Biochemist: Which surface of Azospirillum hemerythrin does this nanobody cover? Here are the sequences.

Target: MFATTTPAAVCTPATATEVPLLGYAVMDRDHADSVALLRAACDAPSGGLQAPFAAFAKHLREHFARENALMTQHGFFALHCHMDEHARVLMVVAAMEADLENGREDRARLYVTEHFPDWFHTHLATMDRVTADFLAQAEG

Starting nanobody: QVQLVESGGGLVQPGGRLRLSCAASGFTSPVLYMQWYRQSPGTERELVAAIILAIGVTDYGDSVKGRFTISRDNAKTTVYLEMNSLKPEDTATYYCSAFAARQTYWGRGTQVTVSS

A model of the two together, with the target as the first chain:
């Protein structure tokens, strides 16, 4: 009788090897940094998630602020919908930070290994693709 | 070759309804979003409605909110504009646009006239 060890929903994020370059340098760099910080959080040992999660959360706030500013500057028609997505993610991230400050890792670990990567992949392929192409055209 | 074909324009009485269609074809890159604009003689083109095709996110010009609805049929790369409670000030040429490969493409327009 064997216990089947499911590979933890691997924090080999598909996003790390499959993150598309959108062809807009500011966003592409921020996305690469997001993947690197996400991987560091995923690799954290039990009890050690708080510090790498905080670094990831700080980067997300800064990345989303840069994107929101660019969309506002150029008048992207879907900017409010895009900013609302960012705000919802940051609310979840803040809740995970609060859990970690109270010594609870289970939700935050599930978030970095499954929920955020799933959201990130879809967000990059849809809303960020449109946004990046719009910004590149507006600045070209 | 890239084509945007608008249809559904016409003459209608105030308070009436029309449905415009815009079919996009010939694109080799994905069409990311489509928009409806309108223009009356002596005015600038104004945005009426927009939709991101992949996710259905919409936006509307202030003067048409609550009266017009943009929708999509991604299988046909077609968008529709349902126009309700039409007013004489909605009289204009309505243009479809599509954004793909970082370029905006325009249709030839269809006339909508709202008159007694």

Structural biologist: It covers a helical stretch of the target from T126 to Q137, loop residue F77 with nearby C81, and another loop at L22 and G23. Numbering is sequential along each chain, with no antibody scheme. Every structure and binding outcome we discuss is computed, and none is measured.

Biochemist: Each step mutates the nanobody and compares it with the baseline, the best design so far. Is I55H predicted to be an improvement?

Structural biologist: No, a big step backward. I55, in CDR2, packs against target T126 and M127, while the histidine variant has no reliable pose. A polar ring probably suits that methionine less well than a hydrocarbon does.

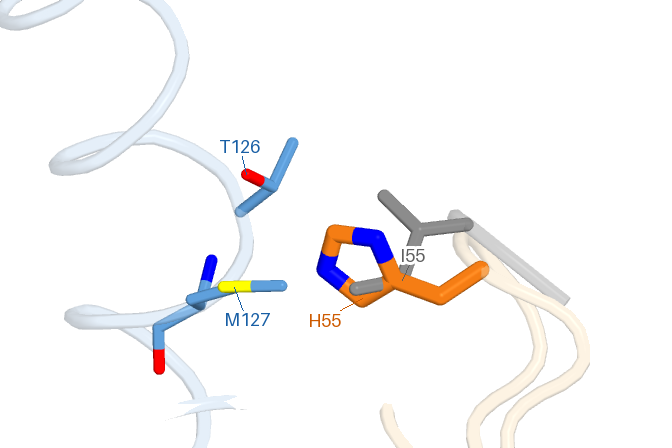
I55H beside target T126 and M127, with the old side chain gray, the new one orange and target residues blue. Each close-up shows one of several predicted models, with close polar atoms joined by dashes; some don't hold up in repeat predictions, and the text doesn't count them.

Biochemist: Does R102F improve affinity?

Structural biologist: No, predicted affinity drops sharply. R102, in CDR3, forms a salt bridge with target D133, packs on D133 and A136, and hydrogen-bonds to the backbone of L22 and G23. Phenylalanine cannot supply those polar interactions, and no dependable pose emerges.

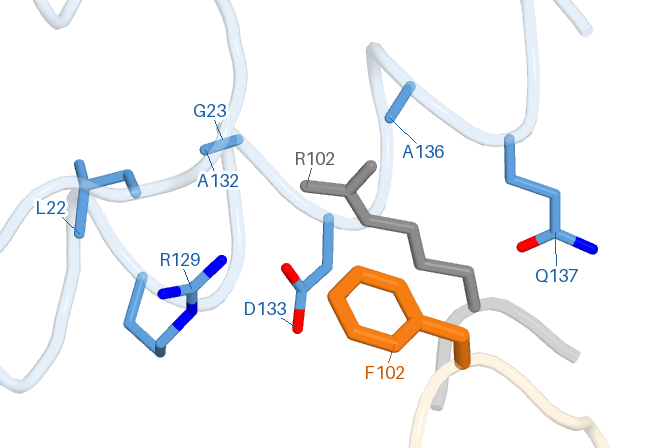
R102F with target L22, G23, R129, D133 and A136.

Biochemist: Does R102G cost us any binding?

Structural biologist: Yes, a great deal in the prediction, and the pose becomes uncertain. Glycine removes the whole side chain that reaches target D133, and may also loosen CDR3.

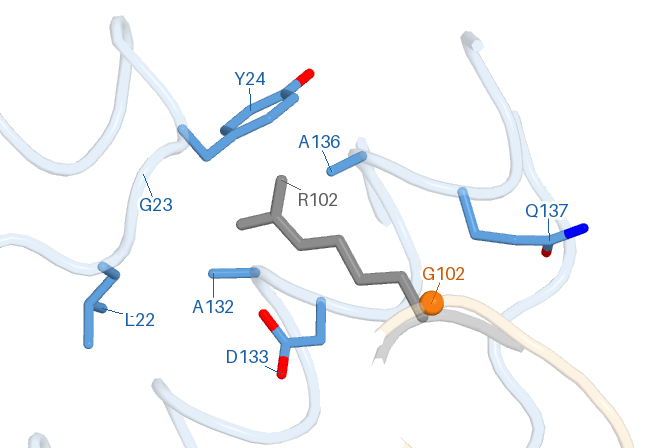
R102G laid onto the baseline pose, near target L22, G23, D133 and A136.

Biochemist: Is R102Y expected to beat the baseline?

Structural biologist: No, it falls far behind, with no convincing placement. Tyrosine can donate a hydrogen bond, but presumably cannot replace arginine's charge pairing with target D133.

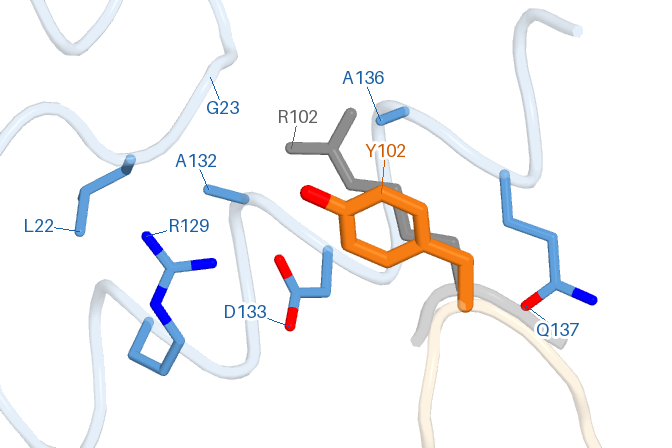
R102Y with target L22, G23, R129, D133 and A136.

Biochemist: Does A50V raise affinity?

Structural biologist: No, computed affinity falls steeply. A50, in CDR2, rests its methyl group against target F77. The valine variant cannot be placed with confidence, which suggests too little room for a branched side chain.

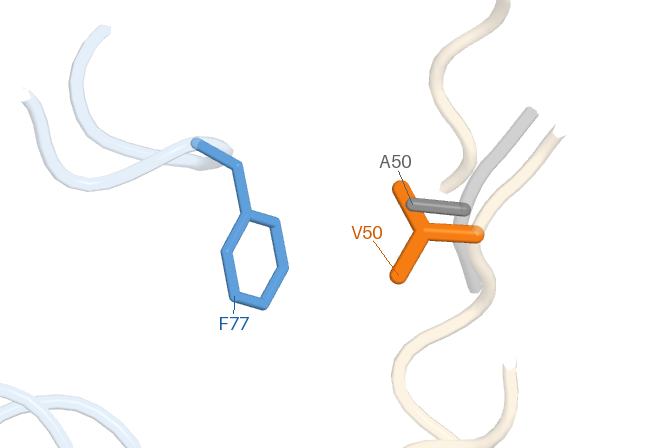
A50V beside target F77.

Biochemist: Is there a binding cost to F99W?

Structural biologist: Yes, a heavy predicted loss. F99, in CDR3, lies against target D133, F134 and Q137. Tryptophan stays aromatic but yields no reliable pose, so its larger ring may not fit against this helix.

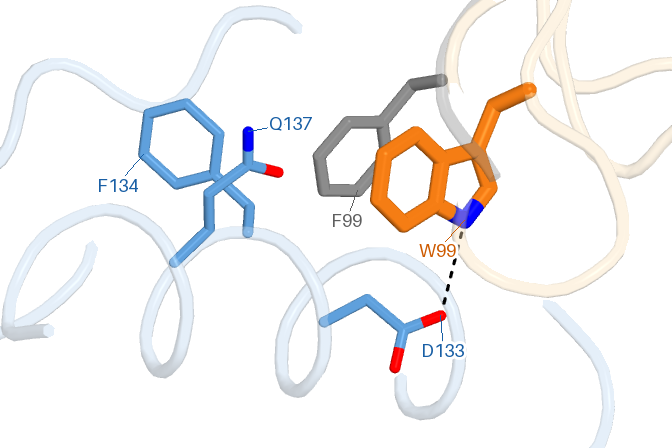
F99W with target D133, F134 and Q137.

Biochemist: Is R102S predicted to be an advance?

Structural biologist: No, a major setback, with the pose again unresolved. Serine is polar but short and neutral. Arginine sits near the like charge of target R129, yet its reach and its salt bridge to D133 apparently outweigh any repulsion.

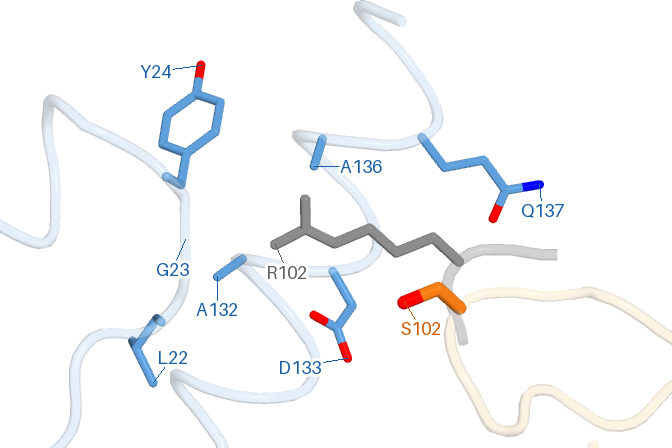
R102S with target L22, G23, D133 and A136.

Biochemist: Does L32I strengthen binding?

Structural biologist: No, modelled affinity is much lower. L32, in CDR1, packs on target R129, V130 and D133, whereas the isoleucine variant has no trustworthy pose. The two are equally large and similarly greasy, so branching next to the backbone may be the trouble.

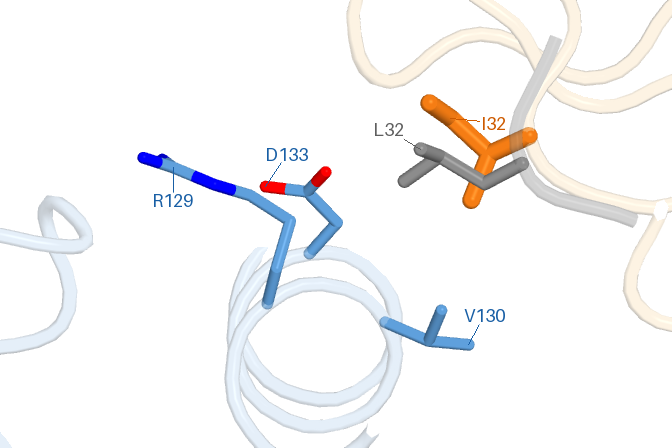
L32I with target R129, V130 and D133.

Biochemist: Do we give up anything with I55S?

Structural biologist: Yes, much of the predicted binding. Where isoleucine covers target T126 and M127, serine makes no lasting contact with the target. It is probably too short and polar for that patch.

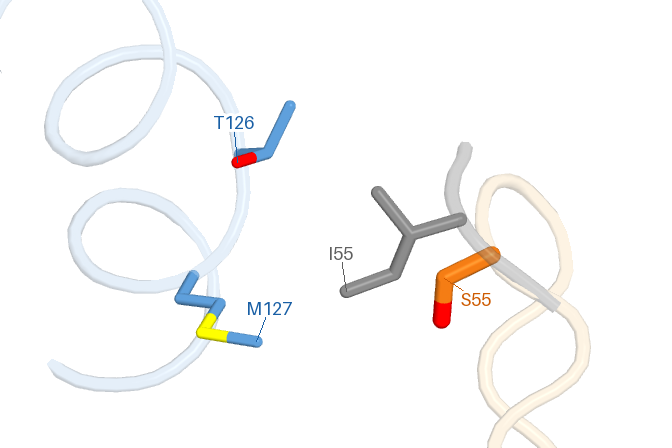
I55S near target T126 and M127.

Biochemist: Does F99I come out ahead of the baseline?

Structural biologist: No, it is predicted to be far worse, and its placement is uncertain. Isoleucine is hydrophobic but lacks a flat ring to lay against target F134 and its neighbors. Together with the tryptophan result, this suggests that both size and shape matter.

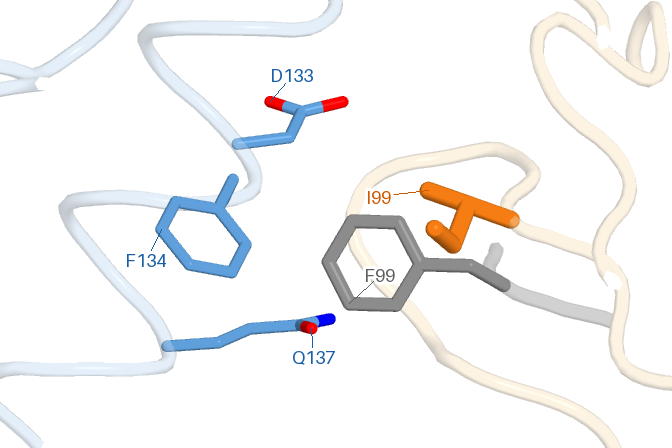
F99I with target D133, F134 and Q137.

Biochemist: Does Y33M improve affinity?

Structural biologist: No, predicted affinity drops a long way. Y33, in CDR1, packs on target F77 and V130, and so does methionine. Binder V57 gains target M127 and binder D59 gains A78, while binder I52 loses F77. These shifts don't readily explain so large a drop.

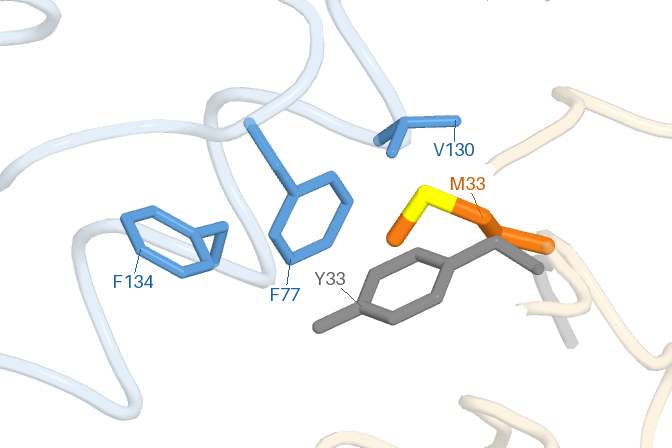
Y33M with target F77, V130 and F134.

Biochemist: Does V57Q cost us binding?

Structural biologist: Yes, the computed loss is large. Valine and glutamine both touch target C81 from this CDR2 position, so the contacts leave the result unexplained. The longer, polar side chain may be hard to accommodate.

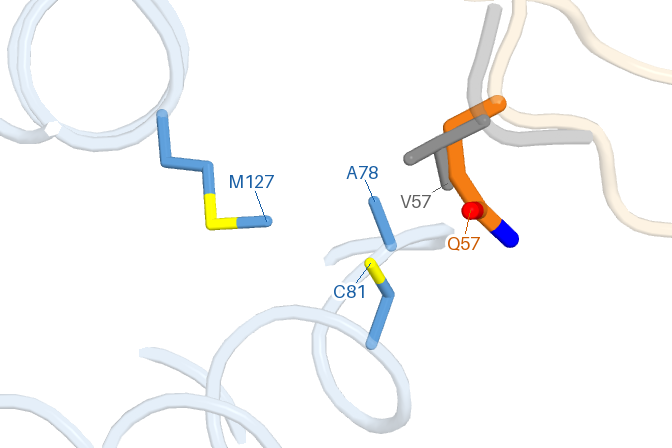
V57Q with target A78, C81 and M127.

Biochemist: Is Y33N predicted to improve on the baseline?

Structural biologist: Yes, an improvement, and it becomes the new baseline. Asparagine still touches target F77 and V130, and now binder Q35 and framework L47 also reach F77. Binder I52 trades F77 and V130 for target A78, and binder F99 loses Q137. My inference is that a shorter side chain at 33 lets F77 settle further into the nanobody's surface.

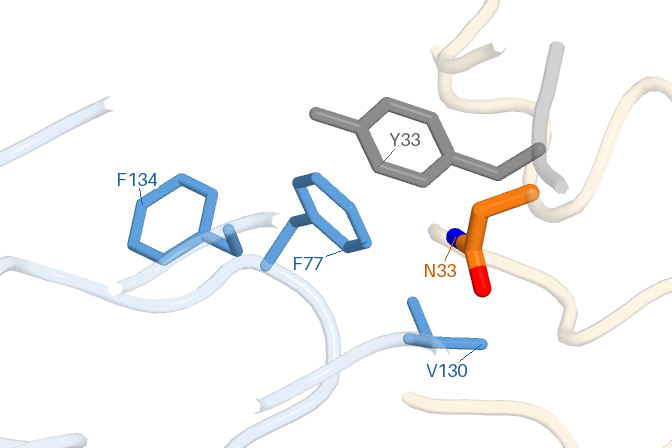
Y33N with target F77, V130 and F134.

Biochemist: On that baseline, does V57A increase affinity?

Structural biologist: Yes, predicted affinity improves, so the baseline now carries Y33N+V57A. Valine in the Y33N design touches target C81 and M127; alanine keeps only C81, and binder D59 loses its packing on C81. Lost contacts don't explain a gain, but a preference for less bulk would fit both this result and the glutamine one.

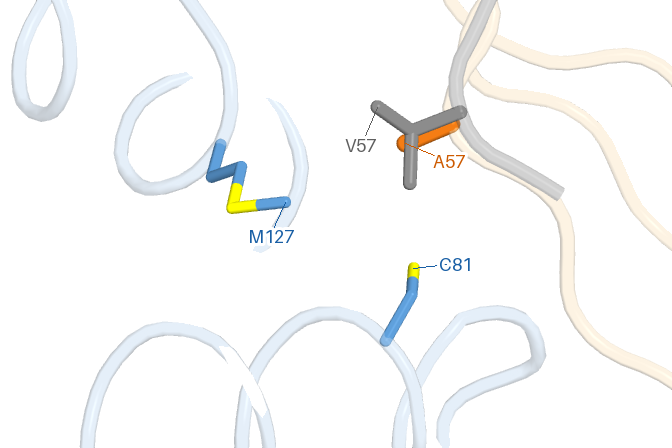
V57A with target C81 and M127.

Biochemist: Is there a penalty for I55D?

Structural biologist: Yes, predicted binding suffers badly, and no clear pose remains. Aspartate would put a charge where isoleucine packs on target T126 and M127. As with histidine and serine, the patch seems to prefer nonpolar cover.

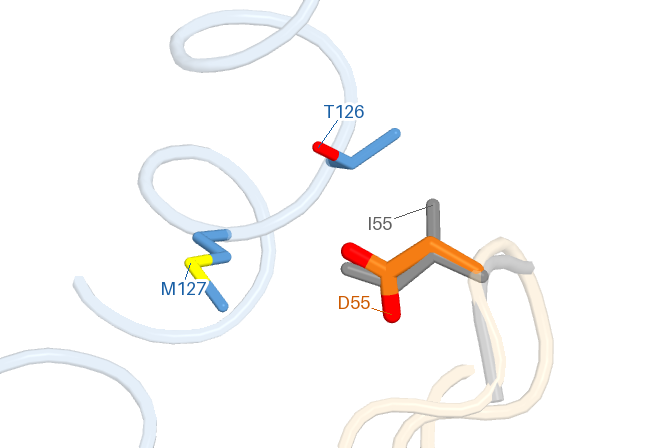
I55D laid onto the baseline pose, near target T126 and M127.

Biochemist: Is D59L expected to be better than the baseline?

Structural biologist: No, far worse. In this baseline D59, in CDR2, packs on target A78 and H80 and hydrogen-bonds to the backbone of L79, H80 and C81. A carboxylate suits the exposed backbone NH groups at the start of a helix. Leucine cannot accept those bonds, which probably explains why the variant has no reliable pose.

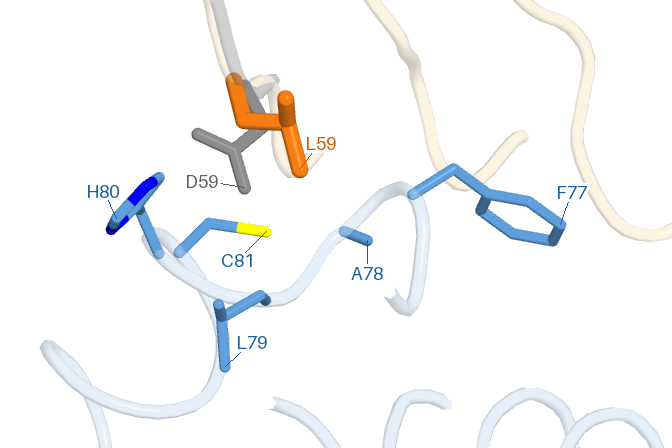
D59L laid onto the baseline pose, with target F77, A78, L79, H80 and C81.

Biochemist: Does N33F improve affinity?

Structural biologist: No, modelled affinity drops sharply. Phenylalanine keeps target F77 and V130, and binder L32 gains D133. However, binder Q35 loses F77, I52 loses A78 and I55 loses M127. The ring may hold the surfaces apart, consistent with asparagine also doing better than tyrosine, and methionine faring poorly.

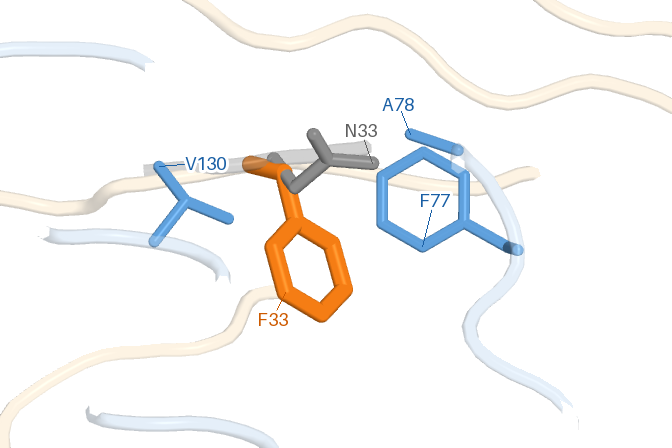
N33F with target F77, A78 and V130.

Biochemist: Which design is best overall?

Structural biologist: Y33N+V57A, which is predicted to bind far better than the start, with a confidently modelled interface.

Final nanobody: QVQLVESGGGLVQPGGRLRLSCAASGFTSPVLNMQWYRQSPGTERELVAAIILAIGATDYGDSVKGRFTISRDNAKTTVYLEMNSLKPEDTATYYCSAFAARQTYWGRGTQVTVSS

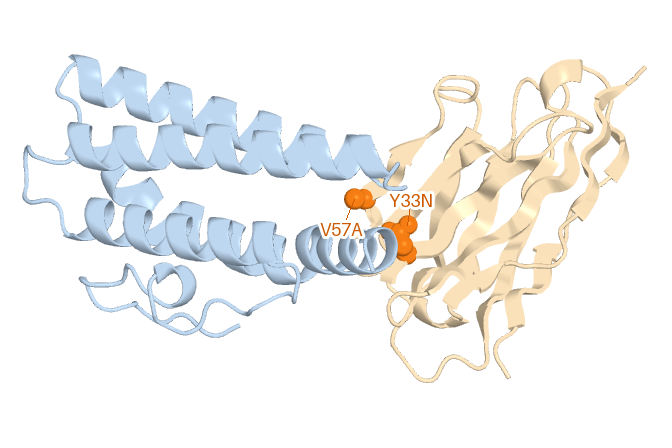
The whole final complex, with the target pale blue, the binder pale orange and the side chains at 33 and 57 as orange spheres.

Biochemist: So what does this target want from a binder?

Structural biologist: The predictions favor room around target F77, which binder N33, Q35, L47, A50 and F99 surround in the final model. They favor compact side chains nearby: asparagine at 33, and alanine at both 50 and 57, the latter against target C81.

Along the target's helical stretch, they favor closely fitting hydrophobic residues: binder L32 on V130, I52 and I55 on M127, and F99 on V130, D133 and F134.

They also favor polar anchors on either side. Binder D59 holds the target backbone from L79 to C81, while binder R102 pairs with D133 and bonds to the L22 backbone. Binder T104 adds a hydrogen bond to Q137, though no step tests it.

The changes they disfavor are extra bulk at 33, 50 or 57, polar residues at 55, and loss of the charged side chains at 59 or 102. Even conservative-looking swaps at 32 and 99 are predicted to cost heavily.